The target is a bacterial DUF4224 domain-containing protein.

Target sequence: MTAIFELPLPSETLNPDEIVEITGAKTCDGQRSWLDTNRWKYHTNRAGRPIVGRMYARLKLAGIDASTLAPQGWTPDFSGIR

Starting binder: SSEEIKRAFLQFLVEFSASPSPEEKKKAARDFLNFLKKNGVKDKKKAAKELMEEVLEKLSPLSEETKKELFNMAMEVIEEVLNQ

Here is the predicted structure of the unmutated complex.
Amino acid sequence: MTAIFELPLPSETLNPDEIVEITGAKTCDGQRSWLDTNRWKYHTNRAGRPIVGRMYARLKLAGIDASTLAPQGWTPDFSGIR
Amino acid sequence: SSEEIKRAFLQFLVEFSASPSPEEKKKAARDFLNFLKKNGVKDKKKAAKELMEEVLEKLSPLSEETKKELFNMAMEVIEEVLNQ
């Protein structure tokens, strides 16, 4: 039970209504399909609901992704797992 | 190398921003800080701060308020892991 004096903070993940607004889909299947098609990074909980990071969503909606964030010569590369 | 360090930092930002939990955000920070250690960086906090400032300069679509929020959130996680 959350203490009544603890002020709510913006969640670090998008709430269900925000996912509906972004994807245009009310079902988890539809939401995941849209996120896949649009190459969004997300996680899926056990109920199948997509979990999207709030700051990540803000970056994506601003037109920013890993390939466009990098200055020339900054391209991310995970070819050597450490 | 400077290019590899910049790449590792950008990857941290992507993973950090997309992670659904504090524990996953800390993992992303830990991976980045381990990479700095492997590359002989002594003042990891200073390096992270300088990298963040450089990246934010290039994120022109974001408002100054959003840039400040991203900076504070990312540095908080890095500092938390450094204190562990």

All structures and changes in binding described here are computed, and none has been confirmed by measurement.

## Mutant 1

I5Q+V14I+E69W changes two positions in the binder's first helix and one in its fourth. The starting design has no reliable pose, so its contacts are unknown. Computed binding goes up, making this mutant the incumbent. Ile14 packs against target Lys41, Tyr56 and Asp65, and Trp69 against target Pro10, Arg54, Met55 and Arg58; Gln5 makes no lasting contact. Added nonpolar surface may help, but no mutation is isolated.

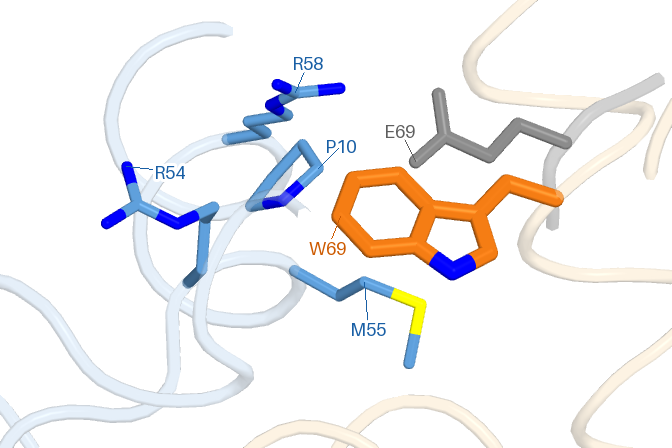
E69W beside target Pro10, Arg54, Met55 and Arg58, with the old side chain gray, the new one orange and target residues blue. These views use one predicted model apiece and draw its polar contacts as dashes; some don't hold up in repeat predictions, and the text doesn't count them.

## Mutant 2

In K6L+R7Y+K58I, the outgoing Lys6 grazes target Leu69, Arg7 grazes target Ala66, Ala70 and Pro71, and Lys58 packs on target Leu69. The mutant scores below the incumbent. The pose shifts as Tyr7 meets target Trp74, Pro76 and Phe78, while Leu6 loses contact and Ile58 only brushes Leu69. The aromatic contacts may come at the original fit's expense.

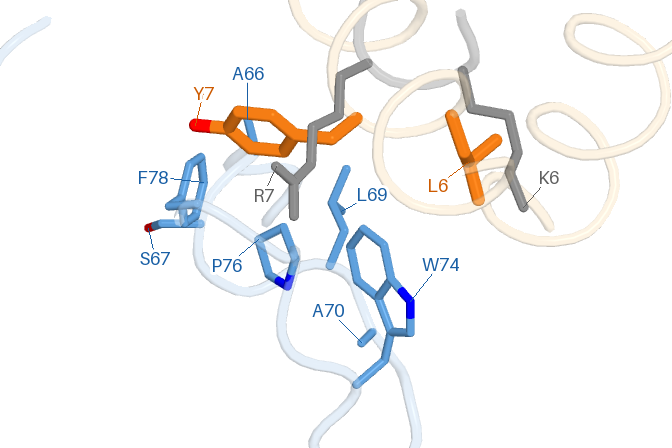
R7Y and K6L near target Leu69, Trp74, Pro76 and Phe78.

## Mutant 3

L13Q+K25R replaces binder Leu13 and Lys25, which lightly touch target Leu59 and Glu12, respectively. Computed binding drops sharply, and no reliable pose remains. Such light contacts explain little; perhaps polar glutamine disturbs the first helix's packing.

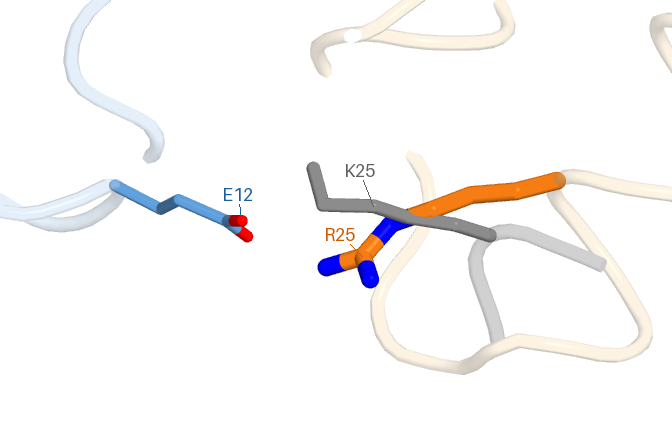
K25R with target Glu12.

## Mutant 4

A18M+K58H alters binder Ala18, which rests on target Lys41 and Tyr56, and Lys58, which rests on target Leu69. The calculation strongly disfavors the pair and finds no dependable pose. Methionine may crowd alanine's space, though histidine could also be responsible.

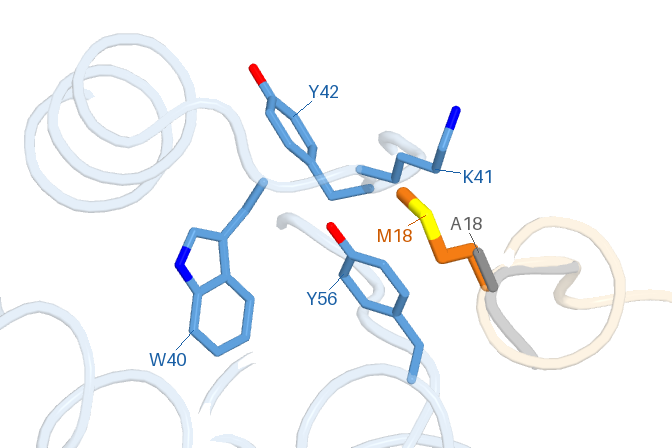
A18M laid onto the earlier pose, near target Lys41 and Tyr56.

## Mutant 5

P20V+W69E changes loop residue Pro20, packed on target His43, and removes Trp69 from target Pro10, Arg54, Met55 and Arg58. Computed binding rises, and both mutations are kept. Val20 contacts target Thr13 as well as His43. The restored Glu69 packs on target Met55 and forms a salt bridge with Arg58. Charge pairing may suit this spot better than bulk, although valine could supply the gain.

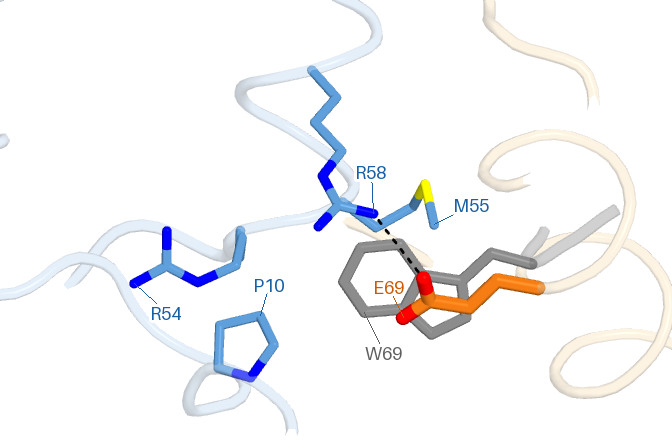
W69E among target Pro10, Arg54, Met55 and Arg58.

## Mutant 6

L10E+A18I+S19T changes three binder residues. Leu10 packs on target Leu69, Ala18 sits on target Lys41 and Tyr56 with a backbone hydrogen bond to His43, and Ser19 skims that histidine. The mutant scores far below the incumbent, with no trustworthy pose. Charge against a leucine and a branched side chain in alanine's place are both plausible causes.

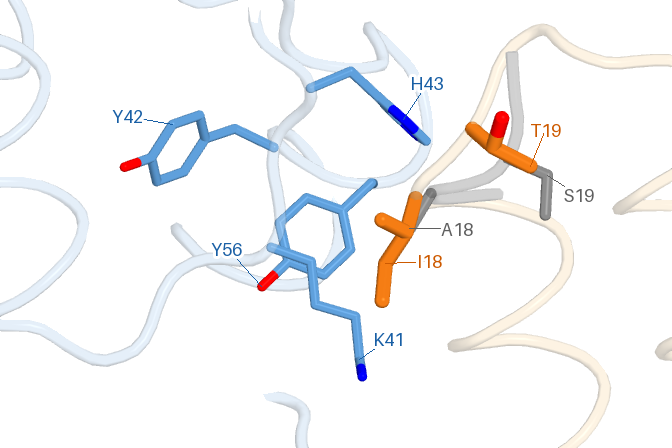
A18I and S19T laid onto the earlier pose, near target Lys41, His43 and Tyr56.

## Mutant 7

K6V+E24R replaces binder Lys6 and Glu24, in marginal contact with target Leu69 and His43, respectively. Computed binding goes down. Val6 makes no steady contact, and Arg24 still only brushes His43. The pose moves, pulling binder Val55 and Lys58 off target Leu69 and binder Leu62 off target Leu59. That lost packing probably matters.

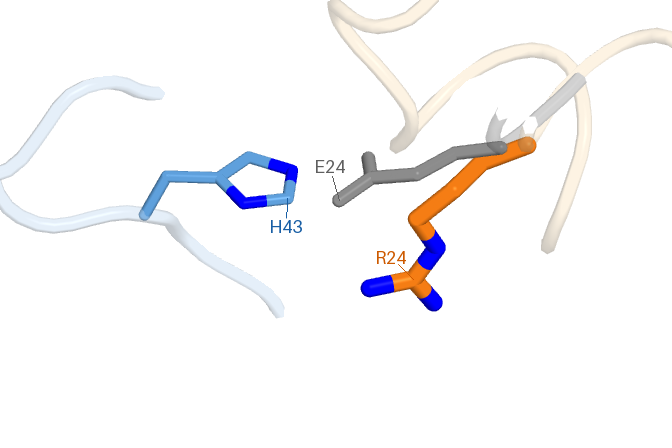
E24R beside target His43.

## Mutant 8

K6R+E24D changes the same lightly touching residues while preserving their charges. The calculation favors this mutant, which becomes the incumbent. Arg6 still grazes target Leu69, and Asp24 has no steady contact. The benefit seems indirect: binder Glu3 now packs on target Pro71, and Ile14 regains a lapsed contact with target Lys41.

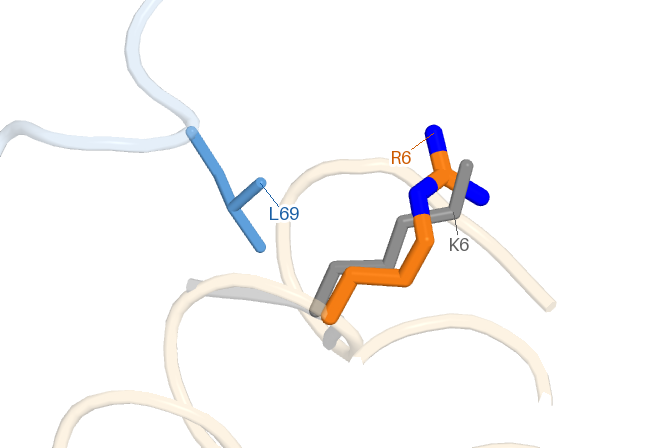
K6R beside target Leu69.

## Mutant 9

K44Y+M52A+E80A changes residues in the binder's third and fourth helices that have no steady target contact. Computed binding is essentially unchanged, so the incumbent stays. The replacements also lie off the interface, which likely explains the tolerance, although binder Glu15 loses its salt bridge to target Lys41.

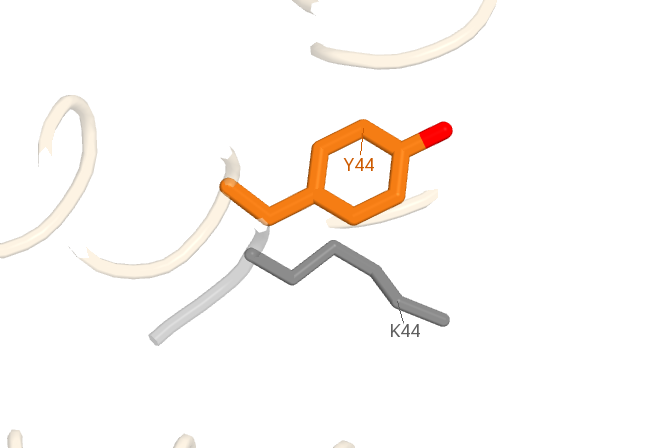
K44Y, with no target residue close enough to draw.

## Mutant 10

In R6K+R7Q+I14F, binder Arg6 grazes target Leu69, Arg7 grazes target Ala66, Leu69 and Ala70, and Ile14 packs on target Lys41, Tyr56 and Asp65. Computed binding falls steeply. Lys6 still grazes Leu69, while Gln7 hydrogen-bonds to the Ala66 backbone and packs on target Ala70 and Trp74. Phe14 adds target Leu59, Ile64 and Ala66 but leaves Lys41. Binder Glu15 loses its salt bridge and Glu3 its packing, losses that may outweigh the new contacts.

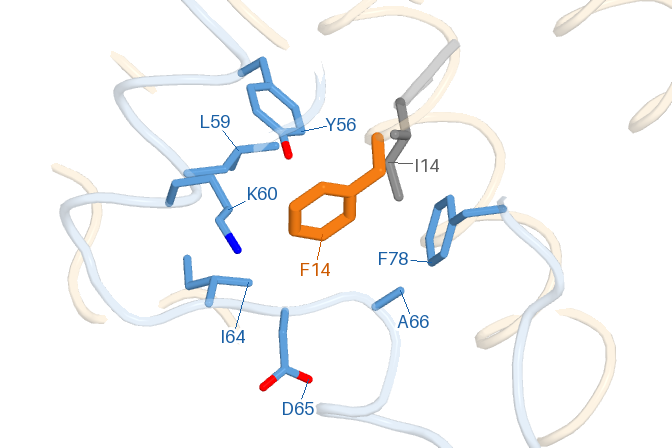
I14F among target Tyr56, Leu59, Ile64, Asp65 and Ala66.

## Mutant 11

Q11E+F16M+M52A replaces binder Gln11, which brushes target Ala66, and Phe16 and Met52, which lack steady contacts. The mutant scores above the incumbent and replaces it. The new residues touch no more than the old, but binder Lys25 gains a salt bridge to target Glu12, and Met73 packs on target Met55. Repacking within the binder may be responsible.

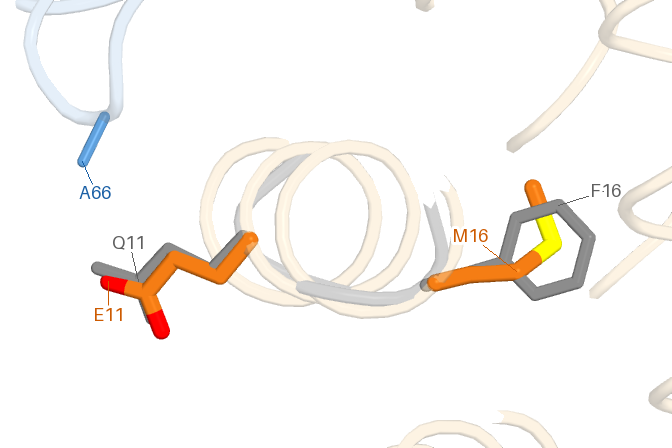
Q11E and F16M, with target Ala66.

## Mutant 12

R7N+A18R takes binder Arg7 off target Ala70 and enlarges Ala18, seated against target Lys41, Tyr56 and His43. The calculation disfavors the change. Asn7 only skims target Leu69 and Ala70. Arg18 keeps alanine's contacts, but binder Glu15 loses its bridge to Lys41, possibly because another positive charge now lies nearby.

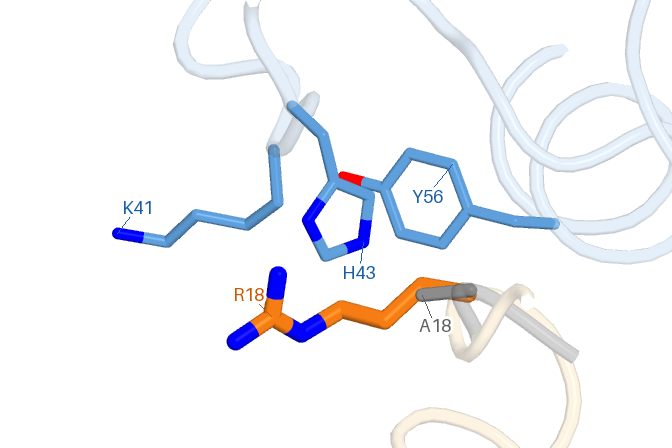
A18R near target Lys41, His43 and Tyr56.

## Mutant 13

L59I+M73G changes binder Leu59, in a loop against target Ile64, and Met73, on target Met55. Computed binding declines. Ile59 keeps the Ile64 contact, but Gly73 and binder Thr66 both lose Met55. Glycine probably uncovers this hydrophobic residue and may loosen the fourth helix.

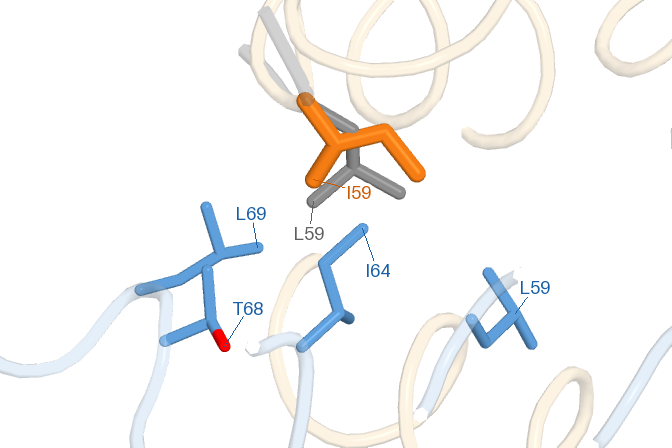
L59I near target Leu59, Ile64, Thr68 and Leu69.

## Mutant 14

R7I+A18Q again replaces binder Arg7, on target Ala70, and Ala18, against target Lys41, Tyr56 and His43. It scores well below the incumbent. Ile7 merely brushes target Ala66 and Leu69, while Gln18 keeps alanine's contacts and adds a hydrogen bond to His43. The contacts do not explain so large a drop.

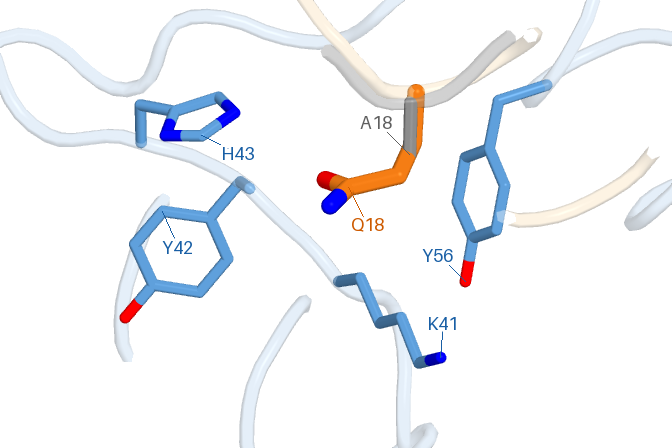
A18Q near target Lys41, His43 and Tyr56.

## Mutant 15

V55A+L59F+L62V reshapes a hydrophobic cluster: binder Val55 packs on target Leu69, Leu59 on target Ile64, and Leu62 on target Leu59 and Ile64. Computed binding goes down sharply. In a shifted pose, Ala55 and Phe59 meet target Trp74, Val62 makes only glancing contacts, and binder Lys58 leaves Leu69. Shape seems to matter here as well as hydrophobicity.

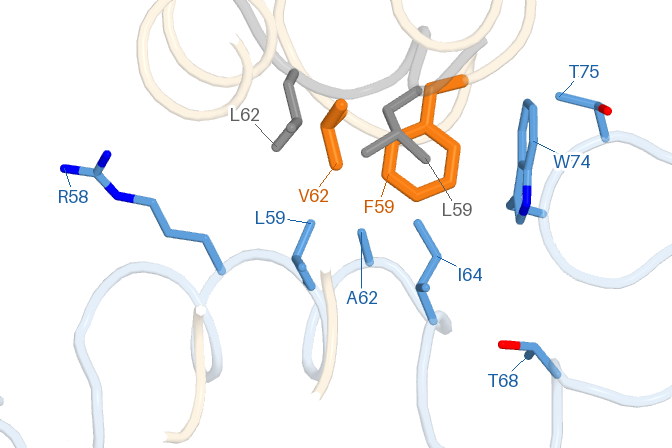
L59F and L62V near target Leu59, Ile64 and Trp74.

## Mutant 16

E15W+L62A+M73R removes binder Glu15's salt bridge to target Lys41, Leu62's packing on target Leu59 and Ile64, and Met73's on target Met55. The mutant is heavily disfavored by the calculation. The pose changes, with Trp15 on target Lys41, Phe78, Ile81 and Arg82, Arg73 paired with target Glu12, and Ala62 hardly reaching Ile64. These contacts apparently cannot replace the lost ones.

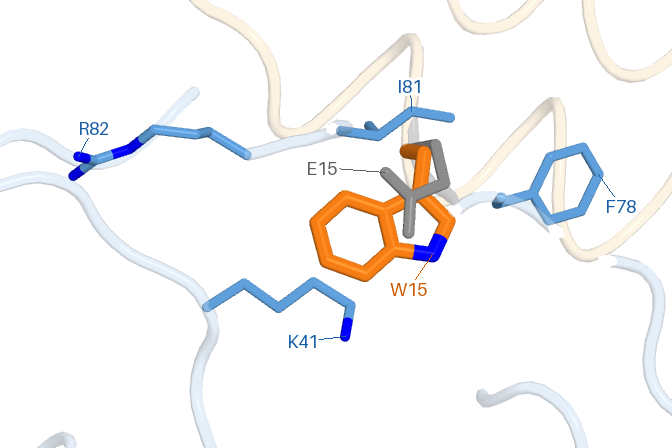
E15W near target Lys41, Phe78, Ile81 and Arg82, with the old binder laid onto the new pose.

## Mutant 17

E3L+S17D replaces binder Glu3, on target Pro71, and Ser17, against target Met55 and Tyr56. Computed binding plunges, leaving no reliable pose. Burying aspartate's charge against those largely nonpolar side chains is a likely cost, though it is not tested alone.

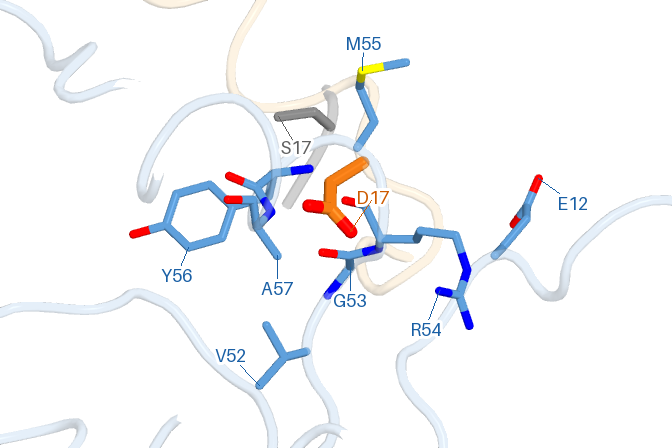
S17D laid onto the earlier pose, near target Glu12, Met55 and Tyr56.

## Mutant 18

I14A+L62K changes binder Ile14, on target Lys41, Tyr56 and Asp65, and Leu62, on target Leu59 and Ile64. The mutant scores far below the incumbent and cannot be placed with confidence. Alanine probably leaves a gap, while lysine brings charge to a hydrophobic patch.

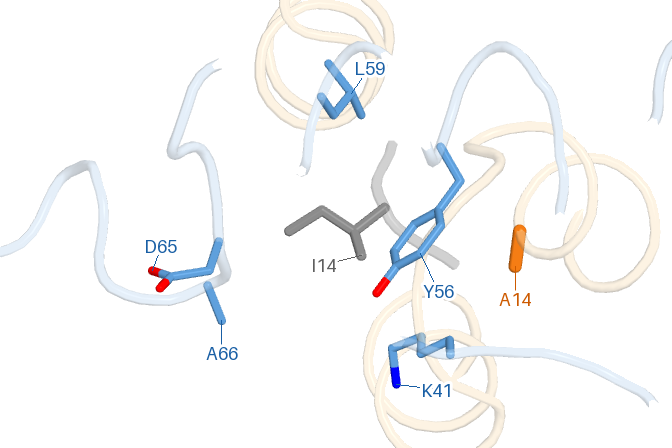
I14A laid onto the earlier pose, near target Lys41, Tyr56 and Asp65.

## Mutant 19

In E3N+E11Y+I14F, binder Glu3 packs on target Pro71, Glu11 brushes target Ala66, and Ile14 lies on target Lys41, Tyr56 and Asp65. Computed binding goes down. Asn3 meets target Trp74, Tyr11 meets target Phe78 and Ile81, and Phe14 again leaves Lys41 for target Leu59 and Ile64. The accompanying shift pulls binder Val55 and Lys58 off target Leu69, a probable cost.

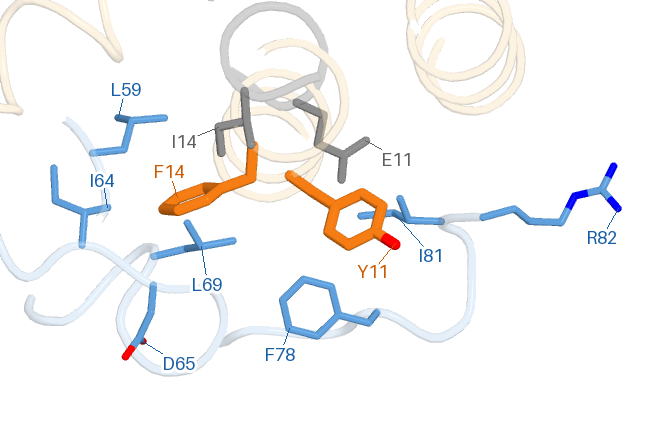
I14F and E11Y near target Leu59, Ile64, Phe78 and Ile81.

## What the predictions favor

The best design is mutant 11, carrying I5Q+K6R+Q11E+V14I+F16M+P20V+E24D+M52A. It scores far above the start and has a confidently predicted interface.

Final binder: SSEEQRRAFLEFLIEMSASVSPEDKKKAARDFLNFLKKNGVKDKKKAAKELAEEVLEKLSPLSEETKKELFNMAMEVIEEVLNQ

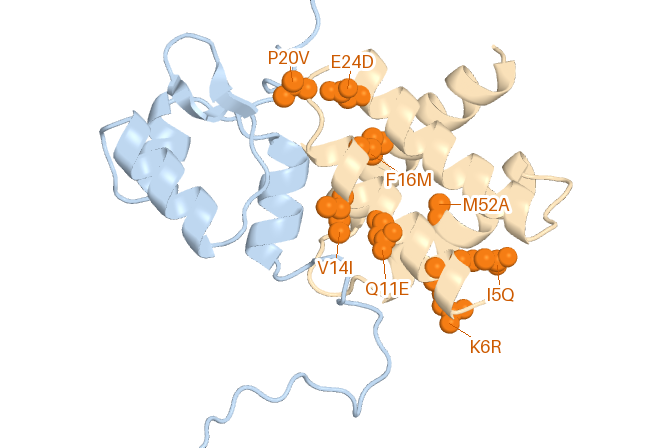
The final complex, with the target pale blue, the binder pale orange and side chains that differ from the start as orange spheres.

Because mutations always come in groups, single-position preferences are inferences. The predictions favor a first helix with medium-sized aliphatic Ile14 and small, uncharged Ser17 and Ala18 around target Tyr56, followed by Val20 on target His43. Binder Glu3 and Arg7 lie along target Pro71 and Ala70.

They also favor hydrophobic cover: binder Leu10, Val55 and Lys58's carbon chain on target Leu69, binder Leu59 and Leu62 on target Ile64, and binder Thr66, Leu70 and Met73 on target Met55. Binder Glu15, Lys25 and Glu69 supply opposite charges to target Lys41, Glu12 and Arg58, respectively.

The calculations argue against enlarging binder position 18, changing size at 14, charging 10 or 17, and shrinking or charging 62. They also discourage reaching toward target Trp74 and Phe78, since every mutant that gains contacts there scores below its incumbent.